Side-chain requirements for a nanobody against an XRE-family helix-turn-helix domain

A small helical surface that mixes acidic, aromatic and aliphatic side chains poses a problem of balance: a binder has to cover the nonpolar groups without stripping the charged and polar ones of their partners. The target here is an XRE-family HTH domain DNA-binding transcriptional regulator from Halarsenatibacter silvermanii, and the binder is a 125-residue nanobody. All structures and reported effects on binding come from computation, not experiment.

Target sequence: MYYYYQKNRLDNLIKHRVERGLTQQDMADYLGMGRSTYQRKEYGENQFLLNESIILMLFFGEPFMDLFGDLFESFARMEVDKNS

Starting nanobody: QVQLVESGGGSVQAGGSLRLSCAASGSTFSTAGMGWFRQAPGKEREGVAALNRIGGSTYYANSVKGRFTVSLDNAKNTVYLQMNSLKPEDTALYYCAAAISLRTLLEGSSSRIYWGQGTQVTVSA

Here is the predicted structure of the unmutated complex.
């Protein structure tokens, strides 16, 4: 058994952003990156850097799992269990 | 919910210096853009100097470049405006302001910006 990364949209992060009425442009400006760069990371096409993830945890006041828990679903498919 | 409290205003003769302070409290990590605006009687409020605490970008109005310096003390959640070589035209009510980003602070609607109550700076000839 091994883990590999597949694209997975960060739905929890999206939910927290939308609940606050924030656009992807707002988050990109906050983090100092381009909007398309932020969008690719939010959609799981690219990864947030660790420091960016920590900044987002502080921004939202949420634990890692509440923002980024979707990432574990990206890897759990490769574990040995009853699931397909 | 960011609260901003300005201090350091006052009267000074032309050529003098003042340092304004703005202590931020509340959800201060939600606002990367912080800075200073001013409004003179009969004039529109204008941006003076601002920074983004993530990435370190700065803005200075042309009329204050080389004379004013904006800086941040992250440990105290306090932004400063060092004003040197003051001129009578710098006389205004100075407001501390904060927003999610420097871009929102400079380009966003007032409803997206947290404002302080203002501190008066008066520069006599």
């Amino acid at each position: 058994m091994y883990y590999y990364y597949q694209k997975n949209r960060l739905d929890n992060l999206i939910k927290h952003r939308v609940e606050r009425g924030l656009t992807q442009q707002d988050m990109a400006d906050y983090l100092g990156m381009g909007r398309s760069t932020y969008q690719r990371k939010e959609y799981g096409e690219n990864q947030f850097l660790l420091n960016e993830s920590i900044i987002l945890m502080l921004f939202f006041g949420e634990p890692f799992m509440d923002l980024f828990g979707d990432l574990f679903e990206s890897f759990a498919r490769m574990e040995v269990d009853k699931n397909s | 919910q960011v609260q901003l409290v300005e201090s350091g205003g006052g009267s000074v003769q032309a050529g003098g210096s003042l340092r304004l302070s703005c202590a931020a409290s509340g959800s201060t990590f939600s606002t990367a853009g912080m800075g200073w605006f001013r409004q003179a009687p009969g004039k529109e409020r204008e941006g003076v100097a601002a920074l983004n605490r993530i990435g370190g970008s700065t803005y200075y109005a042309n009329s204050v470049k080389g004379r004013f310096t904006v800086s941040l003390d992250n440990a105290k959640n306090t932004v400063y405006l060092q004003m040197n070589s003051l001129k009578p035209e710098d006389t205004a009510l100075y407001y501390c302001a904060a927003a999610i980003s420097l871009r929102t602070l400079l380009e966003g609607s007032s409803s997206r910006i947290y404002w302080g109550q203002g501190t008066q700076v008066t520069v006599s000839a």

Numbering is sequential along each chain and follows no antibody scheme. In the starting model, CDR1 of the binder places F29 against target L58, with a backbone hydrogen bond to target Y30, and A32 also rests on that tyrosine. I54 in CDR2 meets target Y30 and L31. In CDR3, I100 contacts target L22, D26, Y30 and F59, S101 and R103 lie against target D29, and R103 and R112 form salt bridges with target D29 and D26, respectively. Every substitution is in the binder, and each variant is made from and compared with the parent, the best design up to that point.

Predicted binding after I54F/S101N/R103H is far worse than that of the parent. The variant has no reliable docked position, so its contacts are unknown. Histidine is short and mostly uncharged, a poor replacement for the arginine paired with target D29, but the larger side chains at 54 and 101 could also be responsible.

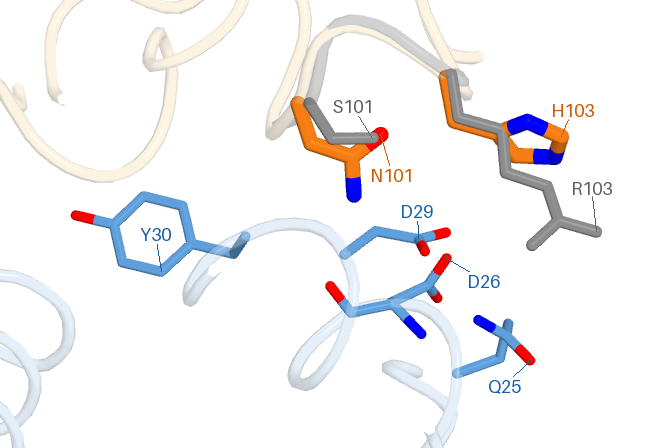
S101N and R103H on the parent's pose near target Q25, D26, D29 and Y30, with old side chains in gray, new ones in orange and target residues in blue, as in all close-ups. Here and below, any dashes link polar atoms that lie close in one sampled model; the text goes by what most predictions agree on, which may be fewer bonds.

S30T/I100Y/S101A is expected to leave the nanobody binding much less tightly, and no dependable complex emerges. Binder S30 only grazes target Y30 and F59, whereas I100 sits centrally, where a tyrosine hydroxyl may be hard to accommodate. The loss of the serine hydroxyl beside target D29 is another possible cause.

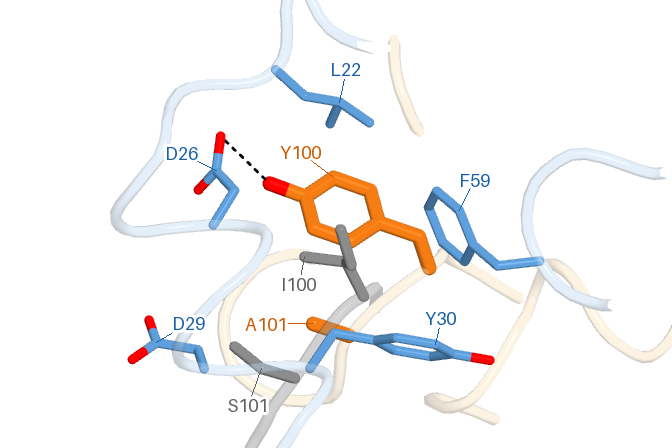
I100Y and S101A with target L22, D26, D29, Y30 and F59.

Once I100D/S101K is introduced, the nanobody becomes a far weaker binder in the model, without a settled orientation. Aspartate at 100 would bring a negative charge against a largely nonpolar patch and close to target D26. Any attraction between the new lysine and target D29 appears insufficient to compensate.

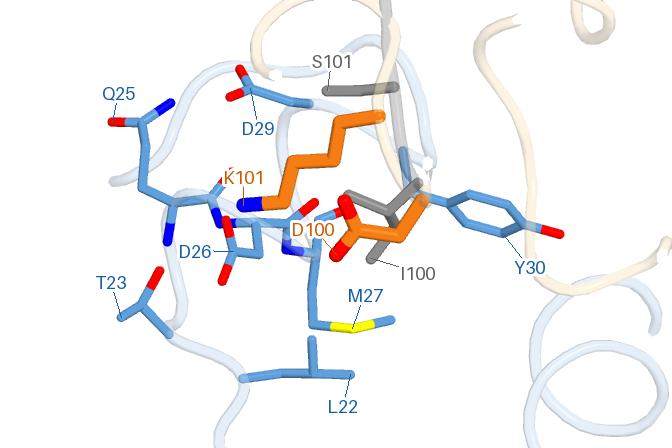
I100D and S101K on the parent's pose, near target L22, D26, D29 and Y30.

In brief, the forecast for R112T is much worse. Threonine has neither the reach nor the charge to keep the salt bridge with target D26, and the variant cannot be placed with confidence. The starting interface therefore seems to depend on this arginine.

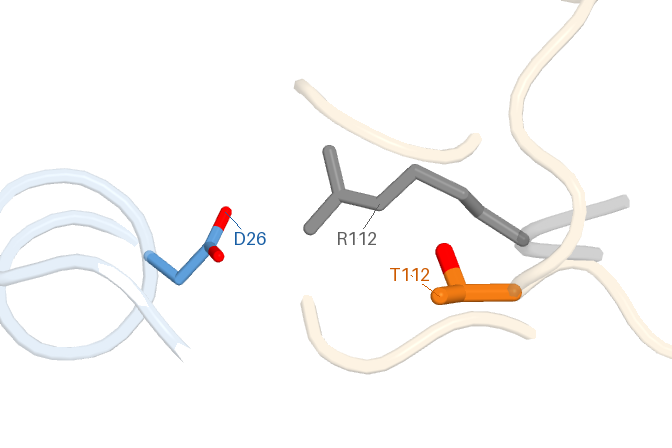
R112T on the parent's pose, with target D26.

Computed binding after A32S/G55S/R103K is far better than that of the parent. Binder S32 keeps the contact with target Y30 and adds a hydrogen bond to its backbone, while S55 reaches target G32, where glycine had no steady contact. Nearby, binder N52 gains hydrogen bonds to the backbone of target D29 and Y30, and I54 extends to target I55. K103 still touches target D29, but the salt bridges from both 103 and 112 disappear. Backbone hydrogen bonding and closer packing apparently outweigh those ion pairs, although no single substitution can be credited. This variant becomes the parent.

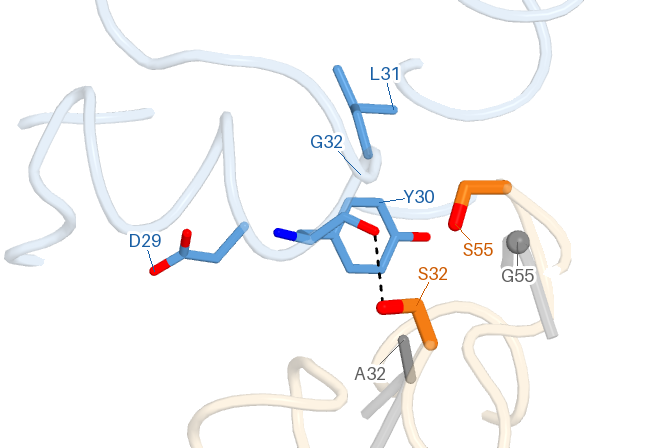
A32S and G55S with target D29, Y30, L31 and G32.

I100F probably leaves the nanobody binding more tightly, according to the model. In the current parent, isoleucine reaches only target Y30 and F59; phenylalanine keeps these and also spans to target L22 and D26. A broad, nonpolar ring seems to fill this patch better than a branched chain, and the substitution is carried forward.

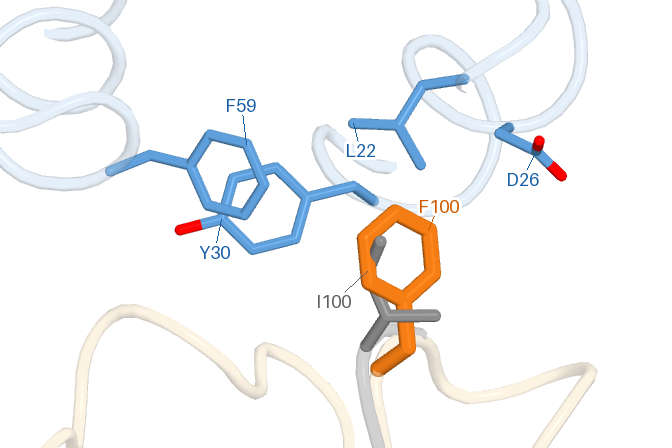
I100F with target L22, D26, Y30 and F59.

With F29I/F100R in place, the nanobody is predicted to be a much weaker binder, and no credible arrangement is found. Arginine could in principle pair with target D26, but it replaces the ring lying against target L22, Y30 and F59 with a charged group. That is a plausible cause, though the change at binder position 29 is not separated from it here.

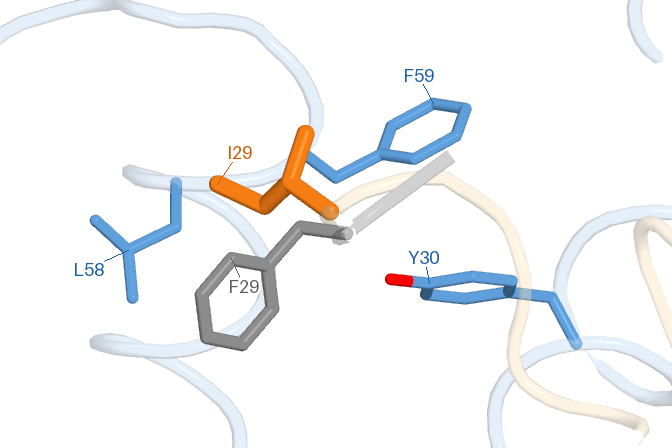
F29I on the parent's pose, with target Y30, L58 and F59.

In a word, the prediction for F29I/S30A is better. Binder I29 retains the backbone hydrogen bond to target Y30 and the contact with L58, and now also meets target F59. Binder A30, like the serine, is only marginally in contact. The new nonpolar packing is the likelier source of the gain, and the result points to F100R as the liability in the preceding variant. Both substitutions enter the parent.

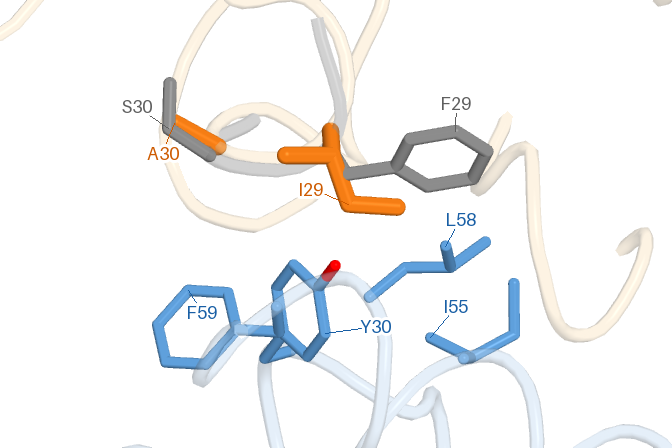
F29I and S30A with target Y30, I55, L58 and F59.

Modelled binding after I29V/S101N is far worse than that of the parent. Valine and asparagine keep the same target partners as the residues they replace, and the only contact lost is between binder K103 and target D29. The contacts do little to explain so large a drop.

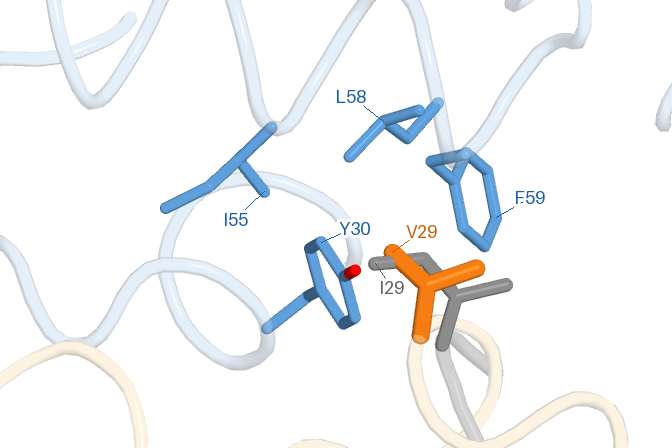
I29V with target Y30, I55, L58 and F59.

I29L/S32W/N52Y is predicted to leave the nanobody binding far less tightly, with no trustworthy pose. Binder S32 and N52 are compact residues that hydrogen-bond to the target backbone at D29 and Y30. Large rings probably do not fit at such close range, and they obscure any effect of the leucine.

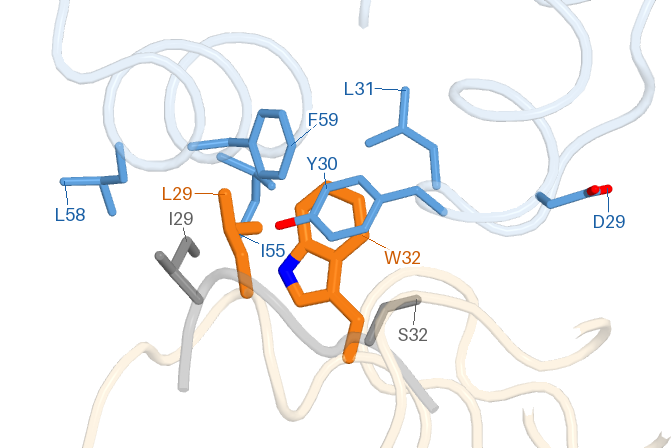
I29L and S32W on the parent's pose, near target D29, Y30, L31, L58 and F59.

Once I29Q/S32Y/I54Y is introduced, the computed result is a much weaker binder whose placement is uncertain. Glutamine brings a polar amide to target L58 and F59, tyrosine crowds the serine's site beside target Y30, and the second tyrosine enlarges a side chain already fitted against target L31 and I55. Any of these could disrupt the interface.

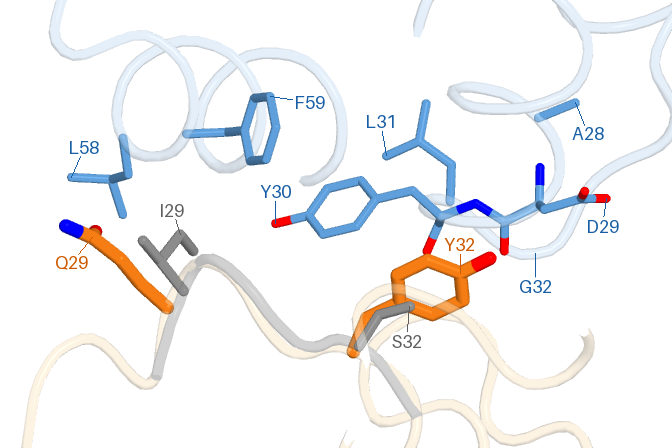
S32Y and I29Q on the parent's pose, near target Y30, L31, L58 and F59.

The predicted effect of K103R is, in a word, neutral. Arginine keeps the contact with target D29 and restores the salt bridge, perhaps at a cost in desolvation that cancels the benefit. This suggests that R103K contributed little to the earlier gain. The parent retains lysine.

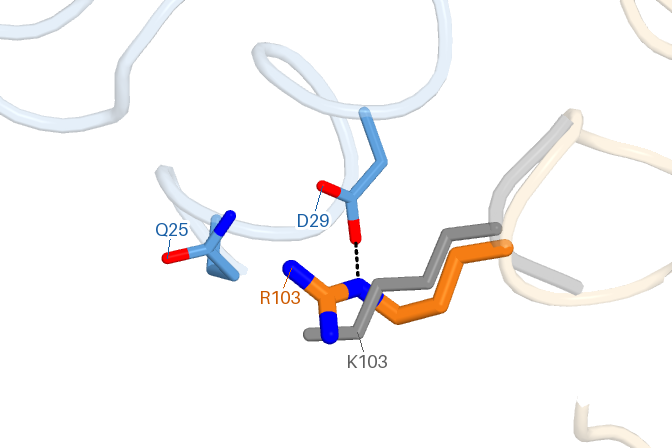
K103R with target Q25 and D29.

Expected binding after A30M is on par with that of the parent. Methionine lies against target F59, which alanine hardly reaches, but a flexible chain at the rim of the interface may bury too little surface to matter. Alanine stays.

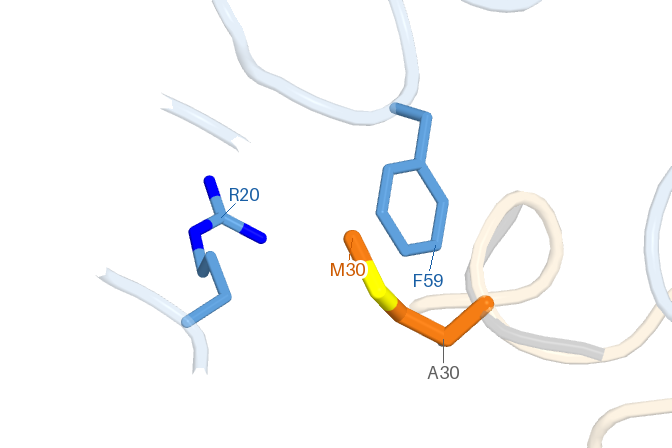
A30M with target R20 and F59.

A30F/I54L/F100L leaves the nanobody binding less tightly in the prediction. Binder F30 gains contact with target F59, and L54 keeps the partners of isoleucine, but L100 no longer reaches target L22 and D26. This resembles the smaller footprint of isoleucine at 100 and makes the missing ring the most likely cause.

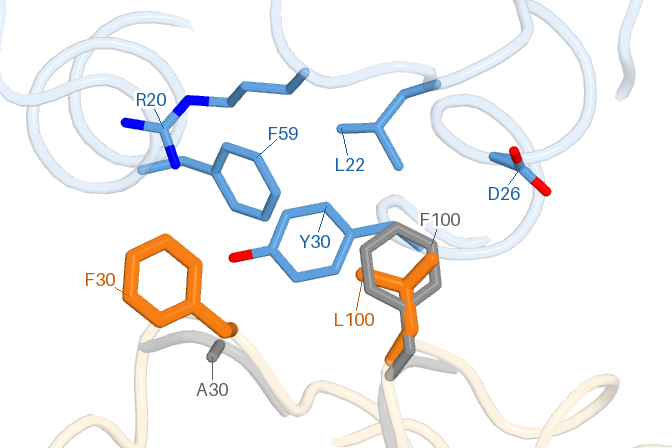
F100L and A30F with target R20, L22, D26, Y30 and F59.

With S101D, the nanobody becomes a far weaker binder by computation and has no well-defined bound position. The serine lies directly against target D29, with D26 nearby, so repulsion between carboxylates is a reasonable explanation. Charge cannot be the only constraint, however, if the earlier alanine, asparagine and lysine at 101 contributed to their variants' losses.

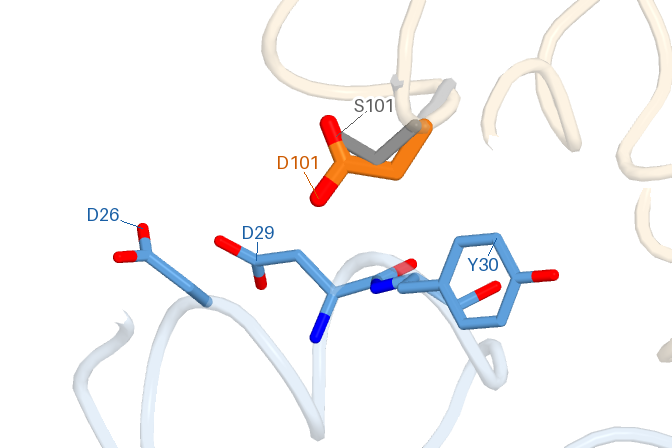
S101D on the parent's pose, with target D26, D29 and Y30.

Summed up briefly, the prediction for N52E is much worse, and the model does not settle on a complex. The asparagine amide can donate hydrogen bonds to backbone carbonyls such as those of target D29 and Y30. Glutamate is longer, negatively charged and unable to donate, which probably makes it incompatible with this site.

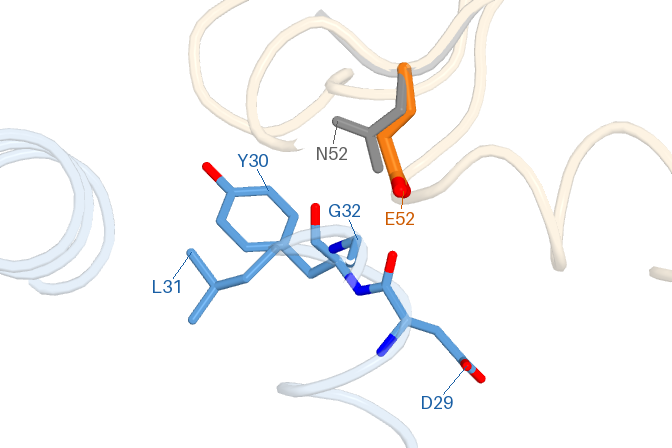
N52E on the parent's pose, with target D29, Y30, L31 and G32.

Predicted binding after S32L/F100V falls far below that of the parent, and no reliable pose remains. Leucine adds bulk and removes the hydroxyl beside the backbone of target Y30, while valine is probably too short to cover the patch from target L22 to F59. Their separate effects are unresolved.

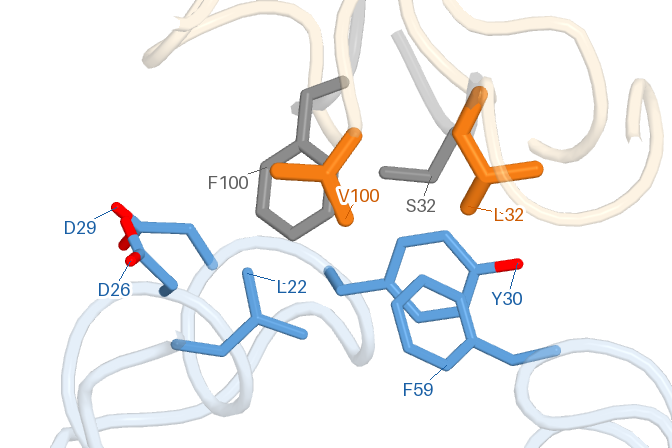
F100V and S32L with target L22, D26, D29, Y30 and F59.

S32A/I54Y is expected to leave the nanobody binding much less tightly. Binder A32 still touches target Y30 but cannot make the serine's hydrogen bond, and Y54 keeps target Y30 and I55 while losing L31. Binder F100 also parts from target L22, and K103 from target D29, suggesting that changes in CDR1 and CDR2 shift the seating of CDR3.

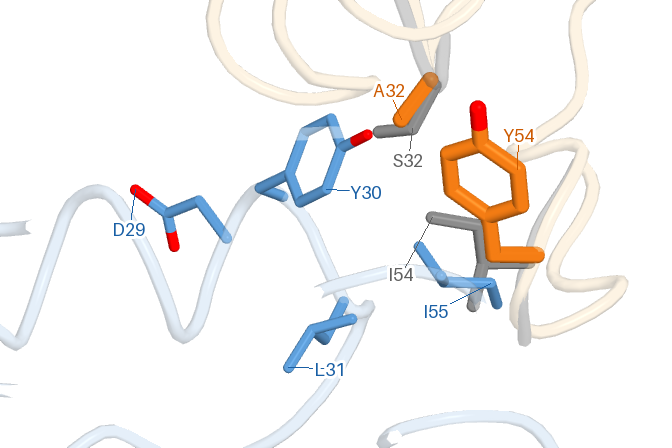
I54Y and S32A with target D29, Y30, L31 and I55.

Once F100I/K103G is introduced, the nanobody is modelled as a far weaker binder that cannot be docked with confidence. The return to isoleucine undoes an earlier gain, but that residue supported a pose before. Glycine may therefore add to the damage by removing the side chain against target D29 and loosening CDR3.

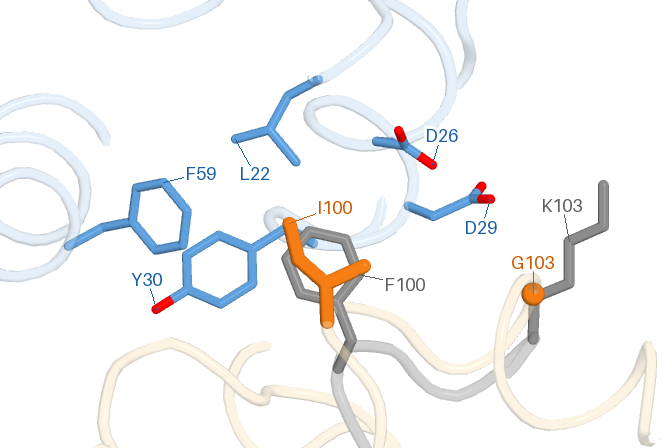
F100I and K103G with target L22, D26, D29, Y30 and F59.

The best design overall carries F29I/S30A/A32S/G55S/I100F/R103K. It is predicted to bind far better than the starting nanobody, and its interface is modelled with confidence.

Final nanobody: QVQLVESGGGSVQAGGSLRLSCAASGSTIATSGMGWFRQAPGKEREGVAALNRISGSTYYANSVKGRFTVSLDNAKNTVYLQMNSLKPEDTALYYCAAAFSLKTLLEGSSSRIYWGQGTQVTVSA

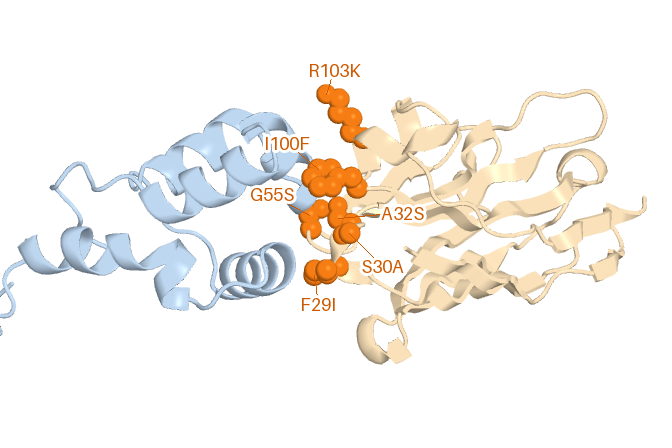
The final complex, with the target in pale blue, the binder in pale orange and side chains that differ from the start as orange spheres.

The predictions favor a binder that surrounds target Y30 with nonpolar side chains and hydrogen-bonds to the adjacent backbone. Phenylalanine suits binder position 100, spanning target L22, D26, Y30 and F59. Isoleucine suits both 29, against target L58 and F59, and 54, against target Y30, L31 and I55. Compact polar residues are preferred close to the target backbone: serine at 32, asparagine at 52 and, on less direct evidence, serine at 55 beside target G32. Next to target D29, the models favor keeping serine at 101 and either lysine or arginine at 103, while position 30 accepts alanine or methionine equally.

The changes they disfavor most clearly are acidic residues at binder positions 52 and 101. Bulk at 32 or 52, aromatic rings at 54, and charged or smaller side chains at 100 also accompany predicted losses, mostly in combined substitutions. Salt bridges to the target's aspartates appear to support the starting design, but the best design does without them and relies on close packing and backbone hydrogen bonds.